The target is an NADPH-dependent FMN reductase-like domain-containing protein from Eubacteriales, possibly a single domain of it. Its binding site spans helices and loops, mixing nonpolar and aromatic side chains with charged ones.

Target sequence: MILNGNPKADYVEFDSYIEDLKQSLEYKSHKVKNIMLRNLQLHDCIGCYTCWLKTPGVCCFNDGIEDILKEYLAADVVILSSPIIMYYVSALLKRVNDRLLPLGHPFLVLRDHRMSHVQRYNRYPKTTLLLDNQKEFDRESFQLIELVYKKSVRGLAKIWSTKQNVEEITDEVVNI

Starting 69-residue minibinder: QTKPEEKEEALKAFKKILKQILYGDPELAKKLIKKFEKALKDLDDDDFEDFQRFVFSLFFFSHFFFFFF

Backbone model:
Amino acid sequence: MILNGNPKADYVEFDSYIEDLKQSLEYKSHKVKNIMLRNLQLHDCIGCYTCWLKTPGVCCFNDGIEDILKEYLAADVVILSSPIIMYYVSALLKRVNDRLLPLGHPFLVLRDHRMSHVQRYNRYPKTTLLLDNQKEFDRESFQLIELVYKKSVRGLAKIWSTKQNVEEITDEVVNI
Amino acid sequence: QTKPEEKEEALKAFKKILKQILYGDPELAKKLIKKFEKALKDLDDDDFEDFQRFVFSLFFFSHFFFFFF
């Protein structure tokens, strides 16, 4: 599954790169679902914890997030993709990442000397991040994004750049 | 239109959260704060709304330090 977090329809180069990646993966016989986040009307996460406390695994908003969560769980690999906007990922991508909360369980366990949530499901996809490098990507932005995503996304396996050609990413996807 | 007071308030929240997340690397926090201060001066209303959502998301991440992984 590829989540396209590009908020700007006139930034066609990013969307073309994502389509090229989809075609490269399909040429290698992968099944690819590409989801354009700007075409959805998703709410921000409001931090209500309804998906843990009142309706376990189900968000309080019925706005299409359920279909994304189902595709996420069905995938072998999820590619979270975004242009860099103000030294970070797009608000669209971050909105979806915050709404992954239903996939976790509220109970905590000690794992490898740190606390983490109990898994709600018996398997999760490998999650990856694909960032635009159209302008010089400064080191500070990458360090911030890497820190946040390593802490907030379970199973973050790889961070890619649009400086890489899509064939390189396609070859790497089988090794994560 | 976004008022200067709203930008200053959002920047205060951003600085506080960023220092908490990056307490082990205060020089990175200083560099990022400086970059965001400069960028905020010329933000239009739509981009400022996105920055406010980003700051809220960092606040949510700060709570994740205690609970999510």

The binder had three helices and a phenylalanine-rich tail. Each trial modified the parent, meaning the best design so far. All structures and binding changes here are computational predictions, not observations.

## Trial 1: L32I+F67H

With L32I+F67H, predicted binding was weaker. In the parent, L32 in helix 2 lay against target E140 and L144, while tail residue F67 grazed target S116 and H117. The variant could not be placed reliably, so its contacts offered no explanation. Isoleucine branches closer to the backbone than leucine and may have fitted poorly, but the more polar histidine could also have been responsible.

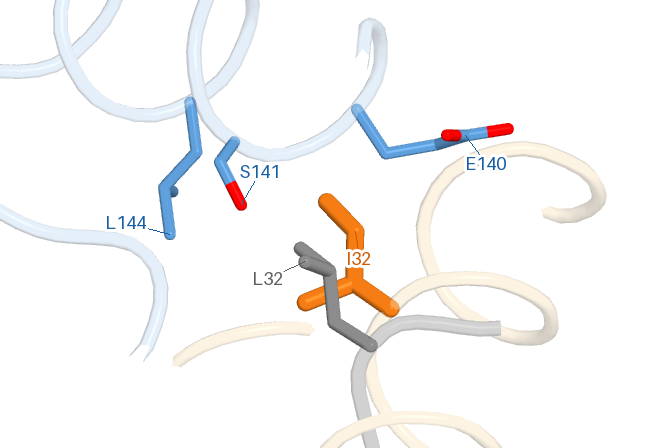
L32I near target E140, S141 and L144, with the old side chain gray, the new one orange and target residues blue. Dashes in these pictures mark polar contacts in a single prediction; the text goes by what most predictions agree on, which may be fewer bonds.

## Trial 2: F36I+F54V

F36I+F54V improved the modelled interface greatly, and this design became the parent. I36 in helix 2 kept the phenylalanine's contacts with target M86 and Y87. V54 in helix 3 retained target Y88 and added A91.

The binder also shifted. Its helix 1 residues L18 and L22 reached target L144, and I21 reached target V148, although binder K35, F60 and F61 each gave up some packing. Smaller hydrophobic side chains may have let the helices settle better, but neither substitution was tested alone.

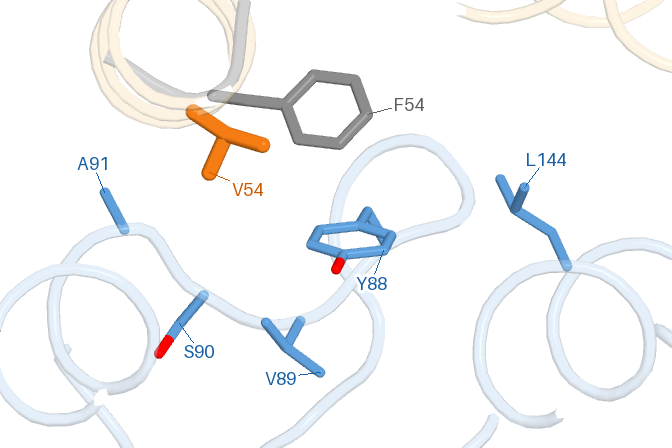
F54V beside target Y88, V89, S90 and A91.

## Trial 3: L28K+A39Y

Predicted binding weakened with L28K+A39Y, both in helix 2. L28 had rested on target E140 and Q143, whereas lysine only brushed Q143. Y39 extended alanine's contact with target M86 to Y87 and F137. Although binder I21 gained target L147, binder L22, K31 and K35 lost packing on target L144, E140 and Y87, respectively. The added ring may have disturbed its neighbours' fit, or leucine's packing may have been missed.

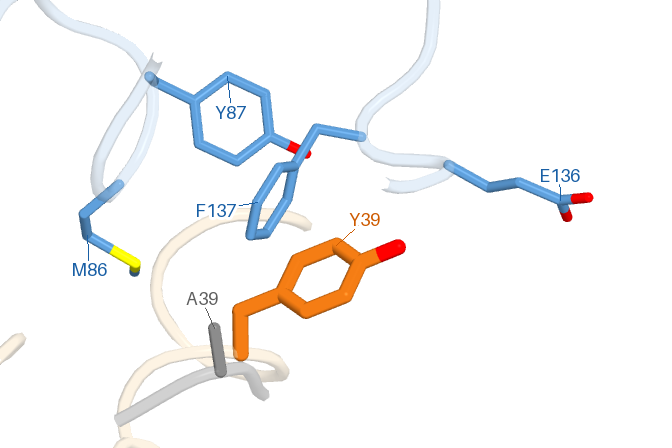
A39Y near target M86, Y87 and F137.

## Trial 4: D50L+F51D

The modelled interface deteriorated sharply with D50L+F51D in helix 3. D50 had nestled against target I85, S90 and A91, hydrogen-bonding to the A91 backbone, and F51 had covered target M86. No dependable pose emerged for the variant. Leucine's side chain cannot hydrogen-bond, and aspartate is a poor partner for nonpolar methionine, so either change could have been costly.

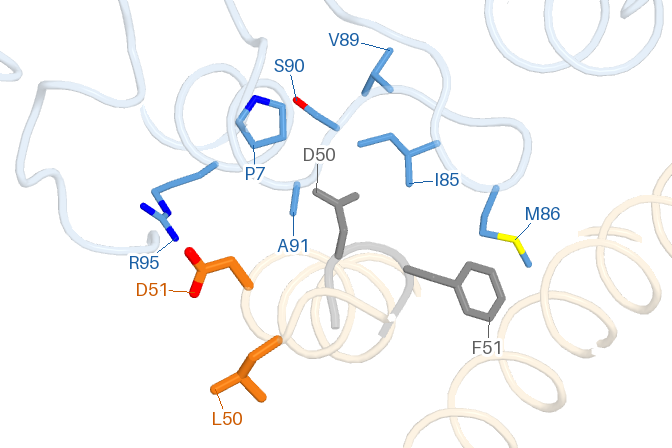
D50L+F51D near target I85, M86, S90 and A91, with the variant laid onto the parent's pose.

## Trial 5: F14M+F68G

F14M+F68G gave stronger predicted binding and was carried forward as the new parent. F14 in helix 1 had only skimmed target L144, and methionine made no consistent target contact. In the tail, F68 had grazed target N97, S152 and V153, while glycine grazed K151, S152 and V153. Meanwhile, binder F65 gained packing on target L101. Glycine's flexibility may have helped the tail settle, though a contribution from M14 could not be excluded.

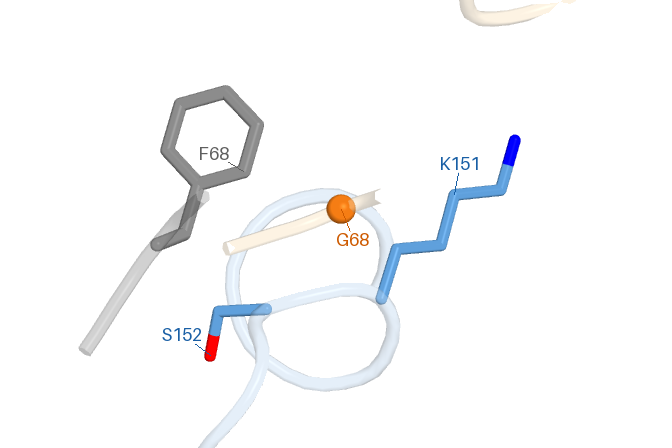
F68G near target K151 and S152, with the old binder laid onto the new pose.

## Trial 6: D50L+L58E

Combining D50L+L58E in helix 3 weakened predicted binding. L50 kept packing on target A91 but lost the backbone hydrogen bond and the contacts with target I85 and S90. Binder D47 and R53 also lost packing on target I85 and A91, respectively. E58 preserved leucine's contacts with target Y88 and K94, adding a hydrogen bond to the former and a salt bridge to the latter. The losses around position 50 seemed the likelier cause, although partly burying a glutamate can carry its own cost.

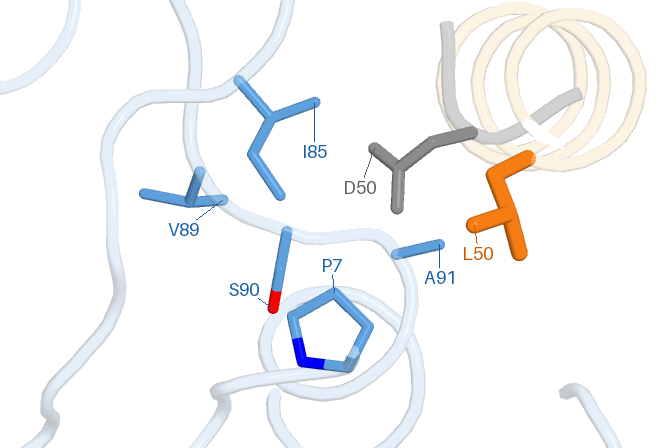
D50L beside target I85, S90 and A91.

## Trial 7: L43V+L58M

L43V+L58M left predicted binding essentially unchanged, so the parent stayed. In the loop before helix 3, V43 met target M86 as leucine had. M58 held on to target Y88 but no longer lay against K94. Both substitutions preserved hydrophobic character, which probably explained the tolerance.

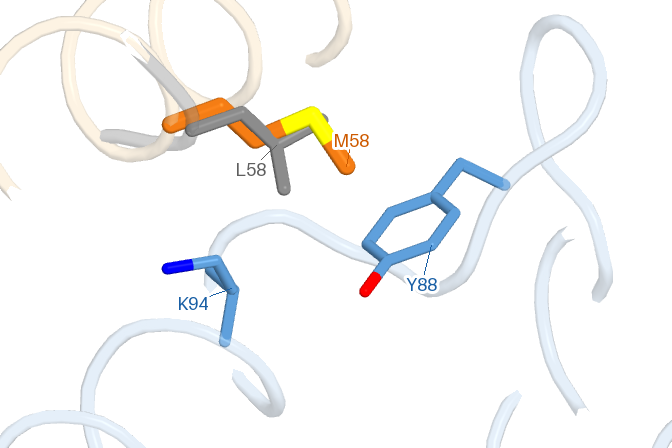
L58M beside target Y88 and K94.

## Trial 8: R53K+F60L

The modelled interface held steady with R53K+F60L in helix 3. K53 still touched target A91 and remained near the like-charged target R95, but lost arginine's salt bridge to target D44. F60 had packed against target I46 and G47, whereas the smaller leucine only skimmed that loop. Neither the salt bridge nor the ring appeared essential.

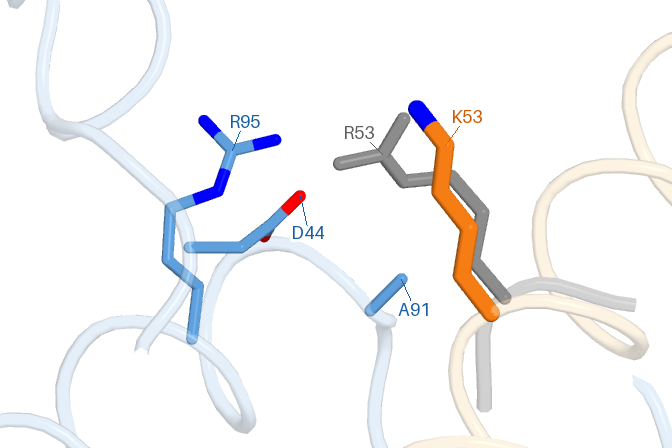
R53K near target D44, A91 and R95.

## Trial 9: D46E+L58M

Predicted binding was about the same after D46E+L58M. Early in helix 3, D46 had lacked a regular partner, and the longer glutamate reached target K8, though without a salt bridge. M58 again kept target Y88 and lost K94, while binder F65 left target L101. These small gains and losses may have offset each other.

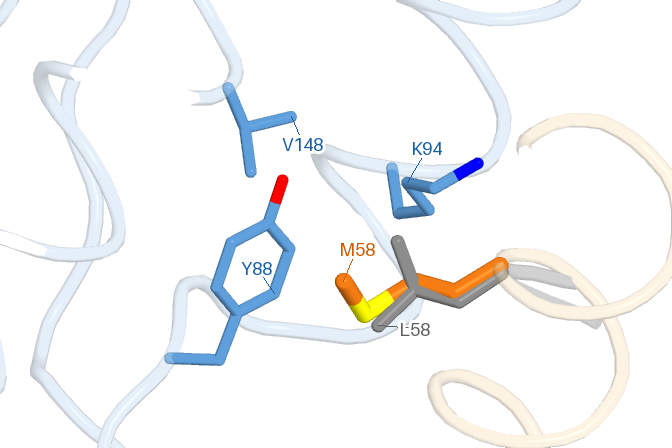
L58M near target Y88, K94 and V148.

## Trial 10: D50V+F69V

D50V+F69V made predicted binding much weaker. Valine could not supply the side-chain hydrogen bond from D50 to the target A91 backbone. At the tail's end, it also offered less surface than F69, which had rested on target L101 and V153. The variant's placement was too uncertain for contacts to be read. Every replacement of D50 had now accompanied a decline, suggesting that the aspartate mattered, although each came with another substitution.

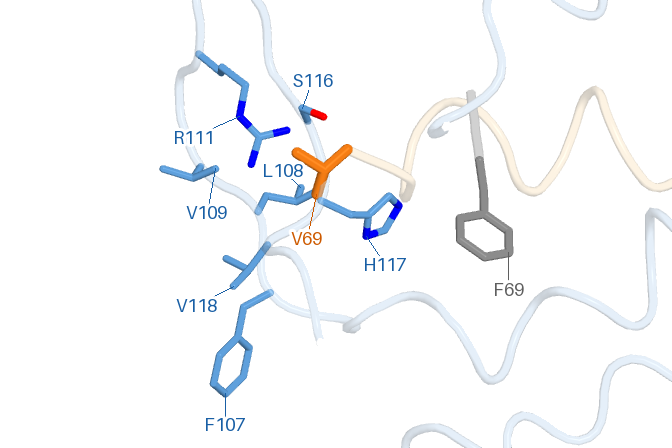
F69V near target F107, L108 and H117, with the variant laid onto the parent's pose.

## Trial 11: F61L+F65H

F61L+F65H made no clear difference to the modelled interface. L61 in helix 3 kept the ring's contacts with target C45 and D98, suggesting that an aliphatic side chain sufficed. In the tail, H65 exchanged packing on target L101 for hydrogen bonding with target S152, including a backbone-to-backbone bond. Binder F69 also picked up target L103, perhaps compensating in part.

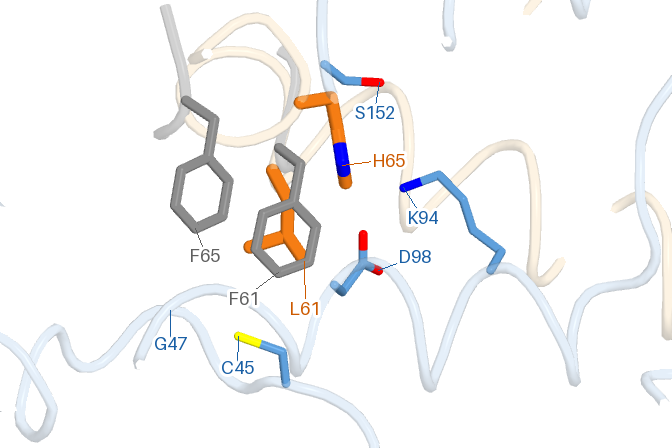
F61L+F65H near target C45, D98 and S152, with the old binder laid onto the new pose.

## Trial 12: L28R+G68W

With L28R+G68W, predicted binding barely moved. R28 traded leucine's packing on target E140 and Q143 for a hydrogen bond to Q143. W68 formed a backbone-to-backbone hydrogen bond with target V153, which glycine had only brushed, and binder I21 gained a backbone hydrogen bond to target K151. However, binder L22 lost target L144, and binder K31 lost its packing and salt bridge with target E140. The new bonds may simply have balanced those losses.

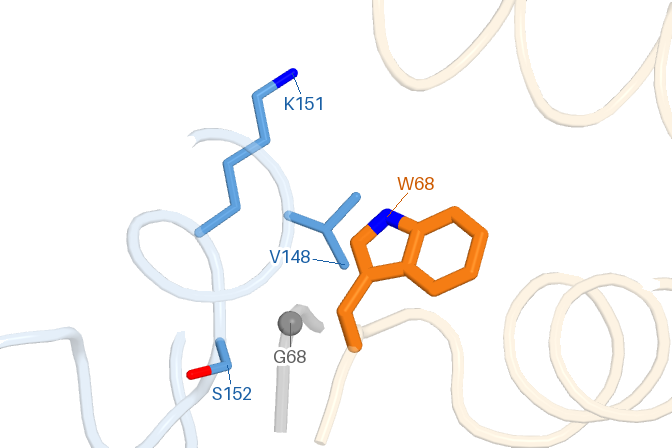
G68W near target V148, K151 and S152.

## Trial 13: F64V+F65H

The modelled interface neither improved nor deteriorated appreciably with F64V+F65H. At the end of helix 3, V64 still leaned on target Y49, but the backbone hydrogen bond to it disappeared. H65 left target L101 and only grazed D98. The contacts did not explain why these losses cost so little.

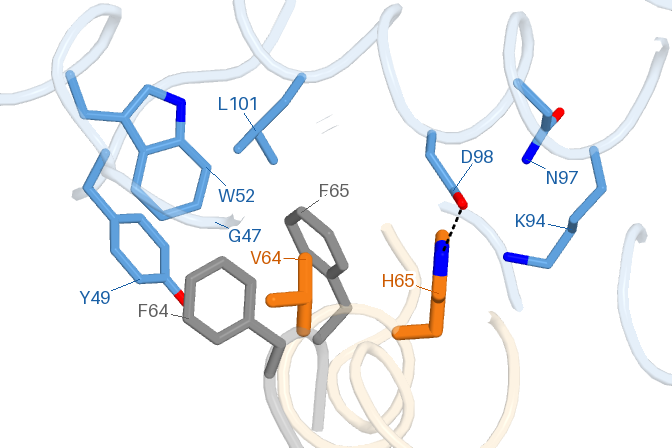
F64V+F65H near target Y49, D98 and L101.

## Trial 14: K35Y+F60L

K35Y+F60L produced similar predicted binding to the parent. In helix 2, K35 had touched target Y87 and formed a salt bridge with E140. Tyrosine instead spread across target Y87, F137 and E140, while binder K31 also lost its hold on E140. L60 kept target G47 but lost I46. Aromatic packing may have made up for the missing charge pairs.

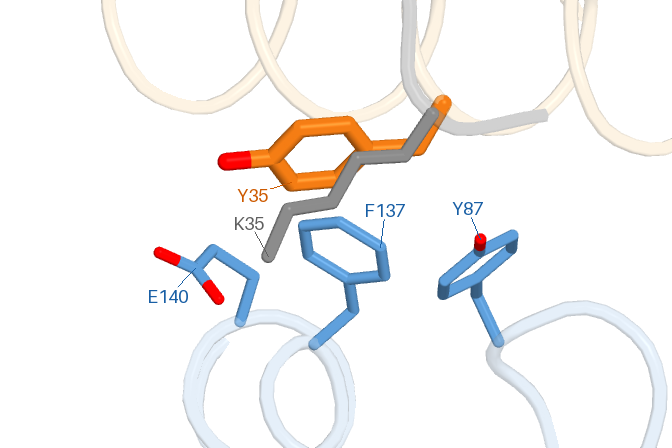
K35Y beside target Y87, F137 and E140.

## Trial 15: L58F+F65Y

After L58F+F65Y, the modelled interface was comparable to the parent's. F58 met target Y88 and K94 as leucine had, and Y65 switched from target L101 to V148. Binder F61 took up target L101, binder L22 gained target L147, and binder H63 hydrogen-bonded to target H117. The contacts did not reveal why these additions brought no clear benefit.

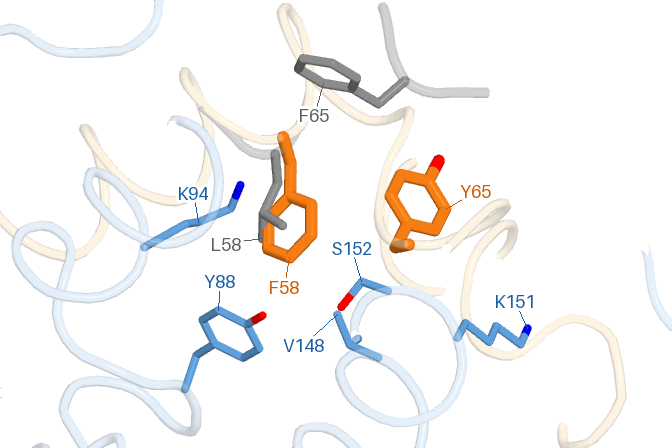
L58F+F65Y near target Y88, K94 and V148, with the old binder laid onto the new pose.

## The final design

The best design came from trial 5 and carried F14M+F36I+F54V+F68G. Its predicted binding was much stronger than the starting design's, and its interface was modelled with confidence.

Final sequence: QTKPEEKEEALKAMKKILKQILYGDPELAKKLIKKIEKALKDLDDDDFEDFQRVVFSLFFFSHFFFFGF

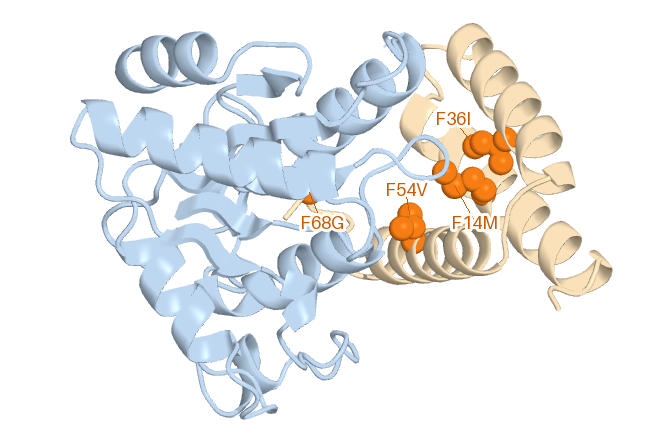
The final complex, with the target pale blue, the binder pale orange and side chains that differ from the start as orange spheres.

## What the target wants

The predictions favor well-fitted hydrophobic side chains over sheer bulk. Compact I36 and V54 together suited target M86, Y87, Y88 and A91, with binder A39, L40, L43 and F51 also surrounding target M86. Binder L18, I21, L22 and L32 supplied nonpolar cover for target L144 and V148.

Among polar residues, the predictions favor keeping binder D50 against the target A91 backbone. Binder S57 hydrogen-bonded to target K94 and D98, but was never varied. The salt bridges from binder K31, K35 and R53 appeared dispensable.

Binder positions 43, 58, 60, 61 and 64 accepted other hydrophobic residues, and tail positions 65 and 68 tolerated varied chemistry. The clearest thing to avoid is a hydrophobic replacement for D50. Since all substitutions came in pairs, the evidence is less certain against a charge at 51, a smaller residue at 69, tyrosine at 39 with lysine at 28, and L32I+F67H.